Designing a nanobody against a bacterial phosphocarrier protein

The target, a bacterial phosphocarrier protein: MIQKSVLIINKLGLHARAAAKLVSTASAFSSQLKIGKDGRMVDCKSIMSVMMLAASKGTELILTAEGSDEEAAVDAITDLIDRRFDEEE

The starting binder, a nanobody: QVQLQESGGGLVQPGGSLRLSCAASGFTIRDNLMSWVRQAPGEGREWVSSILISDDLEFYAKSVKGRFTIARDNVKNTLYLLMDSLKSDDTAVYYCAKVDLSSSFGFDSWGQGTQVTVSS

The two are predicted to dock like this:
């Protein structure tokens, strides 16, 4: 099991397009993946749940992963977030 | 003004198929996350499927994956849900919904729904 803090750094935050990319990336892995804050953790493989976080730029989230590919999953999700979901800003 | 109009629902036997349509006006489906959401009697709304047309990404709830296919026609500005291997648990009102790609809030527009009933 891995628990890691991630920071939302793209201008629009976890808006619908970014949330969709997060879910797509997470769905490539078999591990149980959850993300959230303030004790509210949601399934990274559920687009409805991820959008409802409504995380803005500057929000710190906790990412948890449990499974055989948990390290690869955390690395992929962290990389996507750190690339600002491939948004220009 | 934004409008979503669902059609194609009906009564079907278990194992049957249906094709739902959602005609959109007042916006371009390509610029939105388009979704199907269903509500069974006495239950809350359950997300079924979404498509991010601009990036060609499709998403499915576990309960429908492998049986349902989300599709679209950008020229007709129309979203589809192709439902195969229908079960009684799929009985619900099916709604088309959308959210602007830049929005971080829930669905901003909904259709009025089309009834799907799976009964022998």
């Amino acid at each position: 099991m891995i628990q890691k803090s991630v920071l939302i750094i793209n201008k629009l935050g976890l808006h619908a397009r970014a949330a969709a990319k997060l879910v797509s990336t997470a769905s490539a892995f078999s591990s149980q993946l959850k993300i959230g804050k303030d004790g509210r953790m949601v399934d990274c493989k559920s687009i409805m749940s991820v959008m409802m976080l409504a995380a803005s730029k500057g929000t710190e989230l906790i990412l948890t992963a449990e499974g055989s590919d948990e390290e690869a999953a955390v690395d992929a999700i962290t990389d996507l977030i750190d690339r600002r979901f491939d948004e220009e800003e | 003004q934004v409008q979503l109009q669902e059609s194609g629902g009906g009564l079907v036997q278990p194992g049957g198929s249906l094709r739902l349509s959602c005609a959109a006006s007042g916006f371009t489906i390509r610029d939105n996350l388009m979704s199907w959401v269903r509500q069974a009697p006495g239950e809350g709304r359950e997300w079924v499927s979404s498509i991010l047309i601009s990036d060609d990404l499709e998403f499915y709830a576990k309960s429908v994956k492998g049986r349902f296919t989300i599709a679209r026609d950008n020229v007709k500005n129309t979203l589809y849900l192709l439902m195969d291997s229908l079960k009684s648990d799929d009985t619900a009102v099916y709604y088309c919904a959308k959210v602007d790609l830049s929005s971080s809030f829930g669905f901003d527009s909904w259709g009025q729904g089309t009834q799907v009933t799976v009964s022998s």

The site spans helical target residues, including A16, R17, A20, K21, S24, I47, M48 and M51, and nearby loops. The binder starts with L33 of its CDR1 loop, framework W47, F59 of CDR2 and F107 of CDR3 over the target's hydrophobic I47, M48 and M51. CDR2 also reaches target R17 to S24, while the CDR3 backbone meets target H15 to R17. Numbering is sequential along each chain, with no antibody scheme.

All structures and outcomes here come from computation, not from experiment. Each round mutates the running best, initially the starting design.

1. Could you say whether D55→G is a favourable change for binding? No, it is predicted to be strongly unfavourable. Binder D55, in CDR2, forms salt bridges with target R17 and K21. Glycine has no side chain to pair with these positive charges, which may be why the variant cannot be placed reliably on the target. D55 stays.

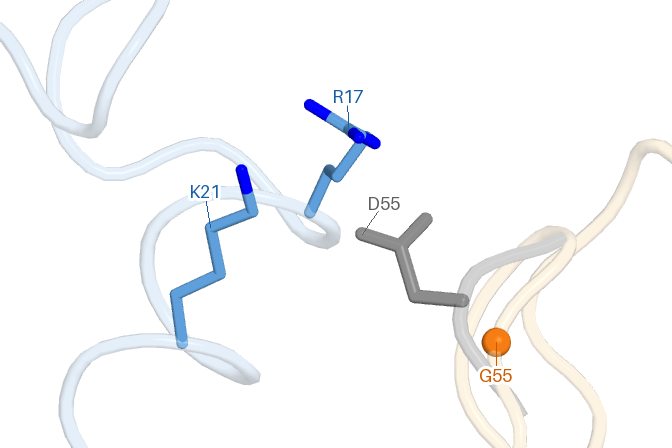
D55→G laid onto the earlier design's pose, with the old side chain in gray, the new residue in orange and target R17 and K21 in blue. Dashes in these pictures mark polar contacts in a single prediction; the text follows the consensus of the predictions, so the two can differ.

2. Would S54→W disrupt binding to the target? Yes, predicted binding is severely disrupted. Binder S54, also in CDR2, only grazes target R17, and with tryptophan the model finds no convincing arrangement. A light contact need not mean spare room: the large ring may crowd the neighbouring salt bridges. The serine is kept.

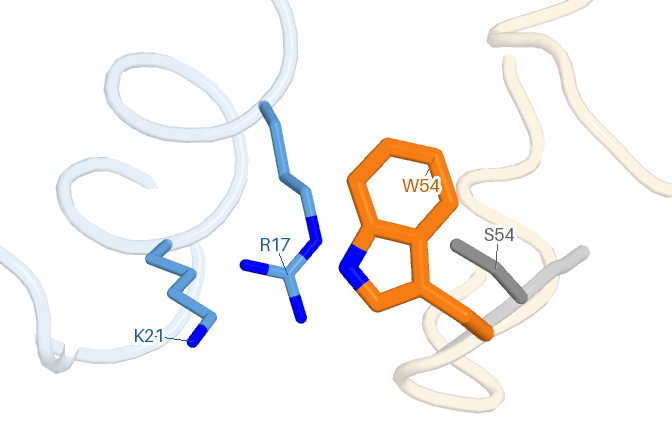
S54→W laid onto the earlier design's pose, with target R17 and K21.

3. How would you summarise the binding consequence of S102→V? Predicted binding is essentially unaltered. Either residue at this CDR3 position just brushes target L12 and H15. Elsewhere, binder F105 gains packing against target L14, H15 and A54, while the backbone hydrogen bonds from binder L101 to target R17 and binder S103 to target A16 disappear. Gains and losses plausibly cancel, and the running best is unchanged.

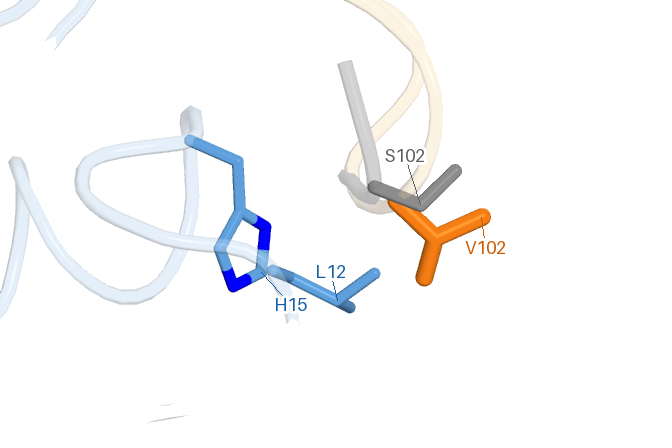
S102→V beside target L12 and H15.

4. Does L33→I help, hurt or make no difference? It hurts predicted binding badly. Binder L33 rests against target I47 and M51, whereas the isoleucine variant has no dependable placement. The two side chains match in size and hydrophobicity, so shape is the likely issue, since isoleucine branches closer to the backbone. L33 remains.

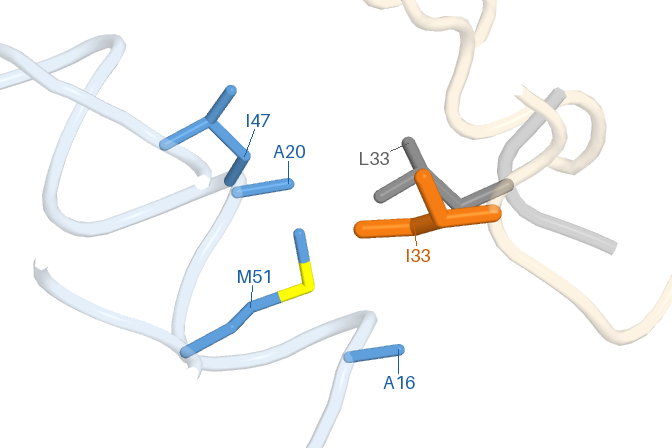
L33→I among target A16, A20, I47 and M51.

5. Does L52→W favour or disfavour binding? In the model, it strongly disfavours it. Binder L52, in CDR2, makes only faint contact with target R17 and A20, and tryptophan leaves the binding arrangement uncertain. The space beside this helix is probably too tight for a double ring. The mutation is dropped.

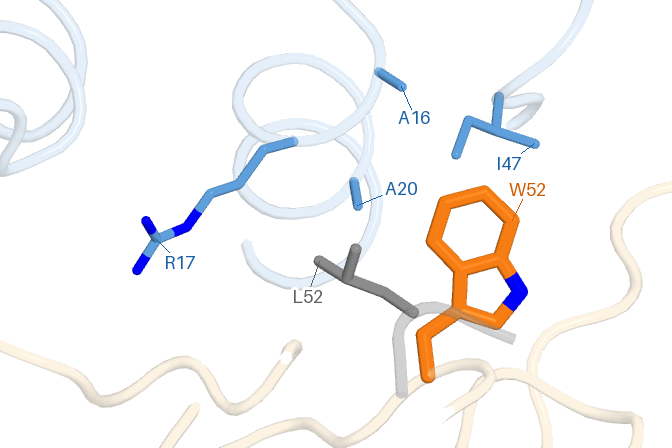
L52→W with target A16, R17, A20 and I47.

6. Can you tell whether L101→I improves or worsens binding? It improves predicted binding and joins the running best. This CDR3 residue keeps its packing and backbone hydrogen bond with target R17, though it loses a hydrogen bond to target H15. Binder L52 now presses against target R17, and binder L57 against target K21, so the benefit may come from closer seating of CDR2.

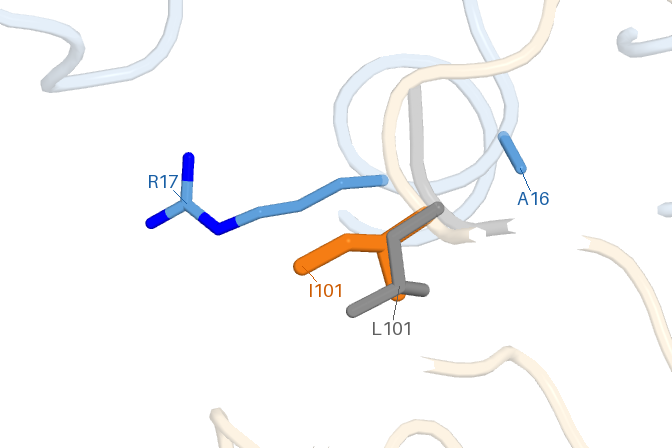
L101→I next to target A16 and R17.

7. Is L57→F a favourable change for binding? No, the prediction is unfavourable, and L57 stays. Both side chains at this CDR2 position lie against target K21 and S24. Binder V99 gains contact with target A16, but binder L33 loses target M51 and binder F59 loses target S24. The bulkier ring seems to shift the interface without reaching new partners itself.

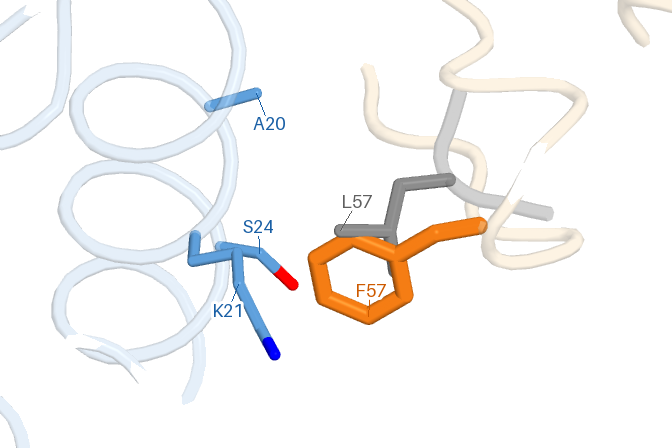
L57→F with target A20, K21 and S24.

8. Would S104→Y disrupt binding? Yes, modelled binding weakens, so the serine is kept. Binder S104, in CDR3, skims target L12, L14, H15, M51 and A54. Tyrosine hydrogen-bonds to the backbone of target L12 and leans on target L12, H15, A54 and S56. These richer contacts do not explain the decline.

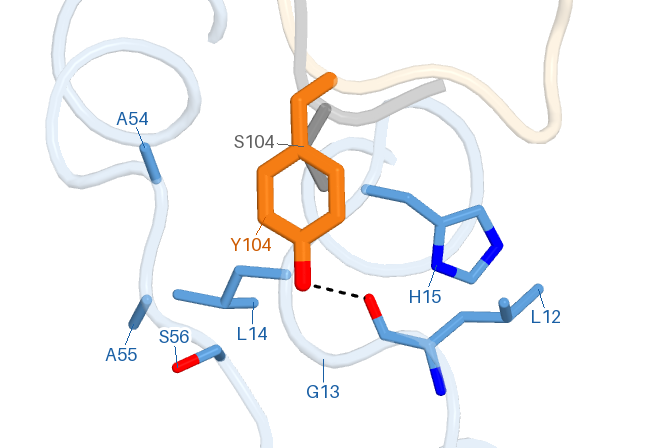
S104→Y with target L12 to H15 and A54 to S56.

9. What is the binding consequence of L33→F + L52→K? Predicted binding is greatly reduced, and neither mutation is kept. Binder L33 covers target I47 and M51, and binder L52 lies against target R17 and A20, but the variant has no trustworthy fit. Phenylalanine may be too bulky, and lysine may be repelled by the arginine. Their effects cannot be separated here.

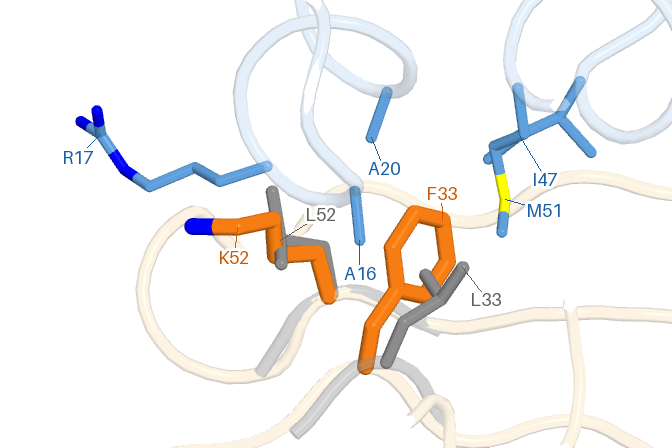
L33→F + L52→K laid onto the earlier design's pose, with target A16, R17, A20, I47 and M51.

10. How would you rate D55→L + S104→G: helpful, harmful or neutral? It is predicted to be very harmful. The binder gives up its salt bridges to target R17 and K21, along with a serine lightly touching the target's loops, and no reliable complex emerges. Round 1 suggests that the lost charge could suffice, although glycine may also loosen CDR3. Both mutations are discarded.

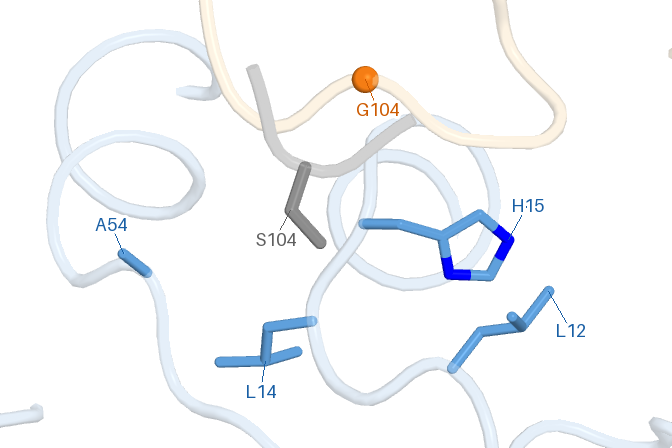
S104→G with target L12, L14, H15 and A54.

11. Would you say L52→I favours or disfavours binding? It heavily disfavours computed binding, and L52 stays. Isoleucine keeps leucine's contact with target A20 but loses target R17. Binder D55 and L57 both let go of target K21, and binder L33 trades target M51 for A16. New hydrogen bonds, from binder S54 to target R17 and binder S104 to the backbone of target L12, apparently cannot repay the lost salt bridge and packing.

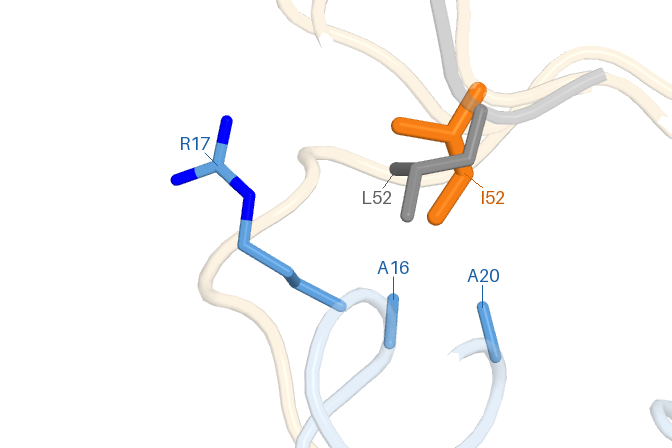
L52→I beside target A16, R17 and A20.

12. Does S102→Y improve or worsen binding? It improves modelled binding and is carried forward with I101. Where serine hardly reaches target L12 and H15, tyrosine settles against both. An aromatic ring suits leucine and histidine surfaces, and its reach may explain why it gains what the shorter valine of round 3 does not.

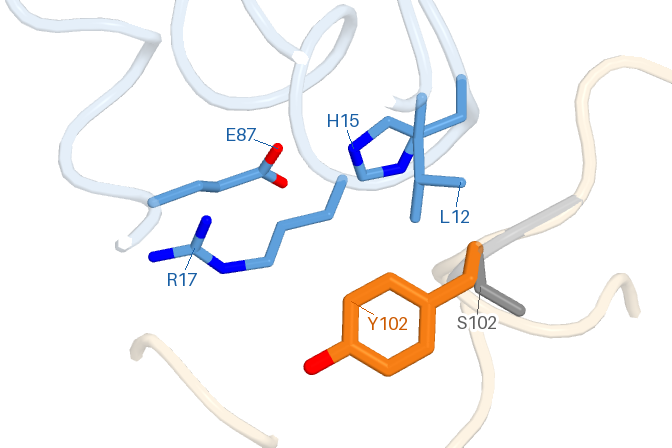
S102→Y with target L12, H15, R17 and E87.

13. Could you say whether I101→N + F105→Q is favourable for binding? Yes, it is predicted to be favourable, and both mutations enter the running best. Binder I101 by now has backbone hydrogen bonds with target H15, A16 and R17 and rests against that arginine, and asparagine preserves all of this. Binder position 105, also in CDR3, only grazes target M51 before and after. Binder Y102 gains packing with target R17, which may contribute, but neither mutation can be credited alone.

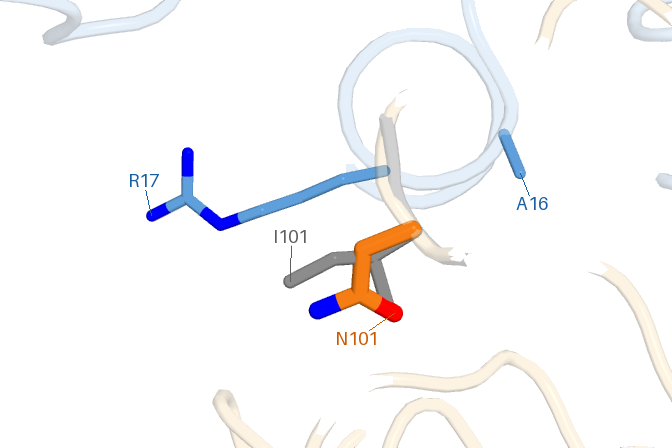
I101→N beside target A16 and R17.

14. Would V99→K + Y102→S disrupt binding? Yes, the predicted disruption is severe. In the binder's CDR3, V99 sits against target A16, and Y102 against target L12, H15 and R17. With both replaced, the binder's position becomes uncertain. Removing the ring presumably undoes the gain of round 12, and lysine may force a long, charged side chain into a snug spot. The running best stands.

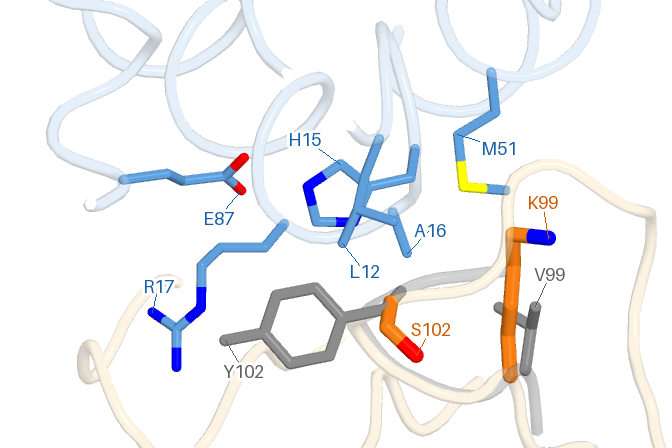
V99→K + Y102→S with target L12, H15, A16, R17, M51 and E87.

15. With N101, Y102 and Q105 now in the binder, what is the binding consequence of S104→Y? Predicted binding is reduced, as in round 8. In place of serine's glancing contacts, tyrosine hydrogen-bonds to the backbone of target L12 and G13 and lies against both and target A54. Again the contacts offer no clear reason, and S104 stays.

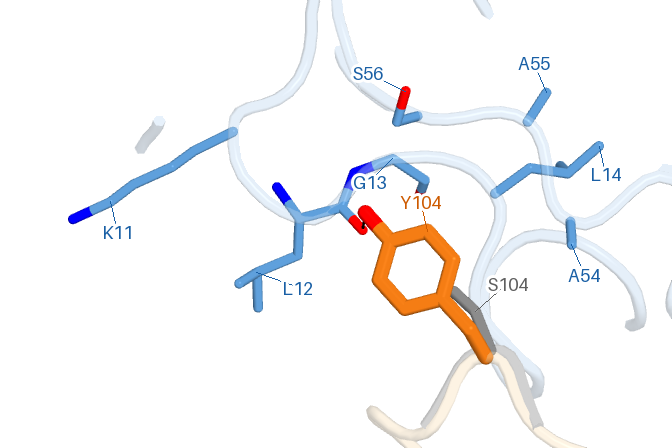
S104→Y with target K11 to L14 and A54 to S56.

16. Does S50→E help, hurt or leave binding alone? It is expected to hurt greatly. Binder S50, in CDR2, lies just within reach of target M48, and the glutamate variant yields no credible complex. Burying a larger, charged group beside the hydrophobic patch is a likely cost. The serine remains.

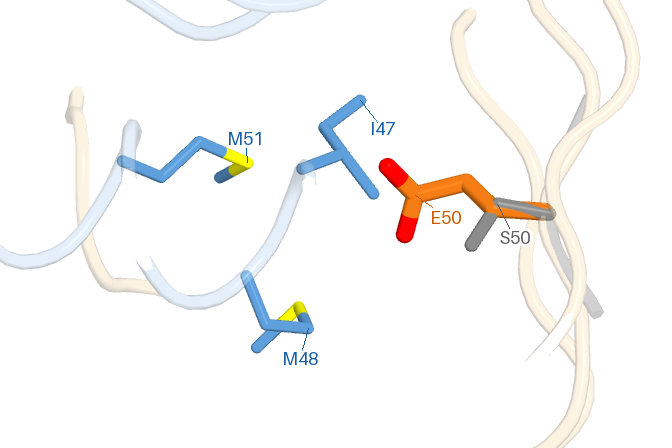
S50→E with target I47, M48 and M51.

The overall best is the design from round 13, carrying L101→N + S102→Y + F105→Q relative to the start. It is predicted to bind far better than the starting design, and its interface is modelled with confidence.

Its sequence: QVQLQESGGGLVQPGGSLRLSCAASGFTIRDNLMSWVRQAPGEGREWVSSILISDDLEFYAKSVKGRFTIARDNVKNTLYLLMDSLKSDDTAVYYCAKVDNYSSQGFDSWGQGTQVTVSS

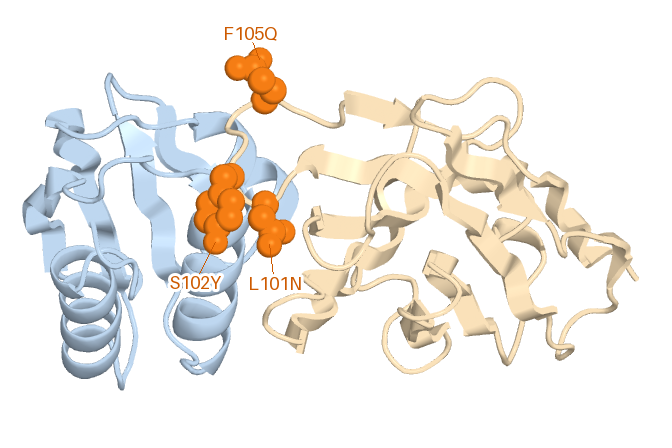
The whole final complex, with the target in pale blue, the binder in pale orange and the side chains that differ from the start as orange spheres.

Against this target, the predictions favour hydrophobic cover for target I47, M48 and M51, supplied by binder L33, W47, F59 and F107. They favour an acidic residue at binder position 55 to pair with target R17 and K21, flanked by leucines at 52 and 57. In CDR3, they favour backbone hydrogen bonds from positions 101 and 103 to the target's H15 to R17 stretch, and an aromatic ring at 102 against target L12, H15 and R17. The best design also keeps the compact binder V99 against target A16, and accepts polar side chains at binder 101 and 105 together.

On the binder, the predictions argue against removing the charge at 55, introducing glutamate at 50, swapping leucine for isoleucine at 33 or 52, and placing large rings at 52, 54, 57 or 104, even where a ring adds contacts.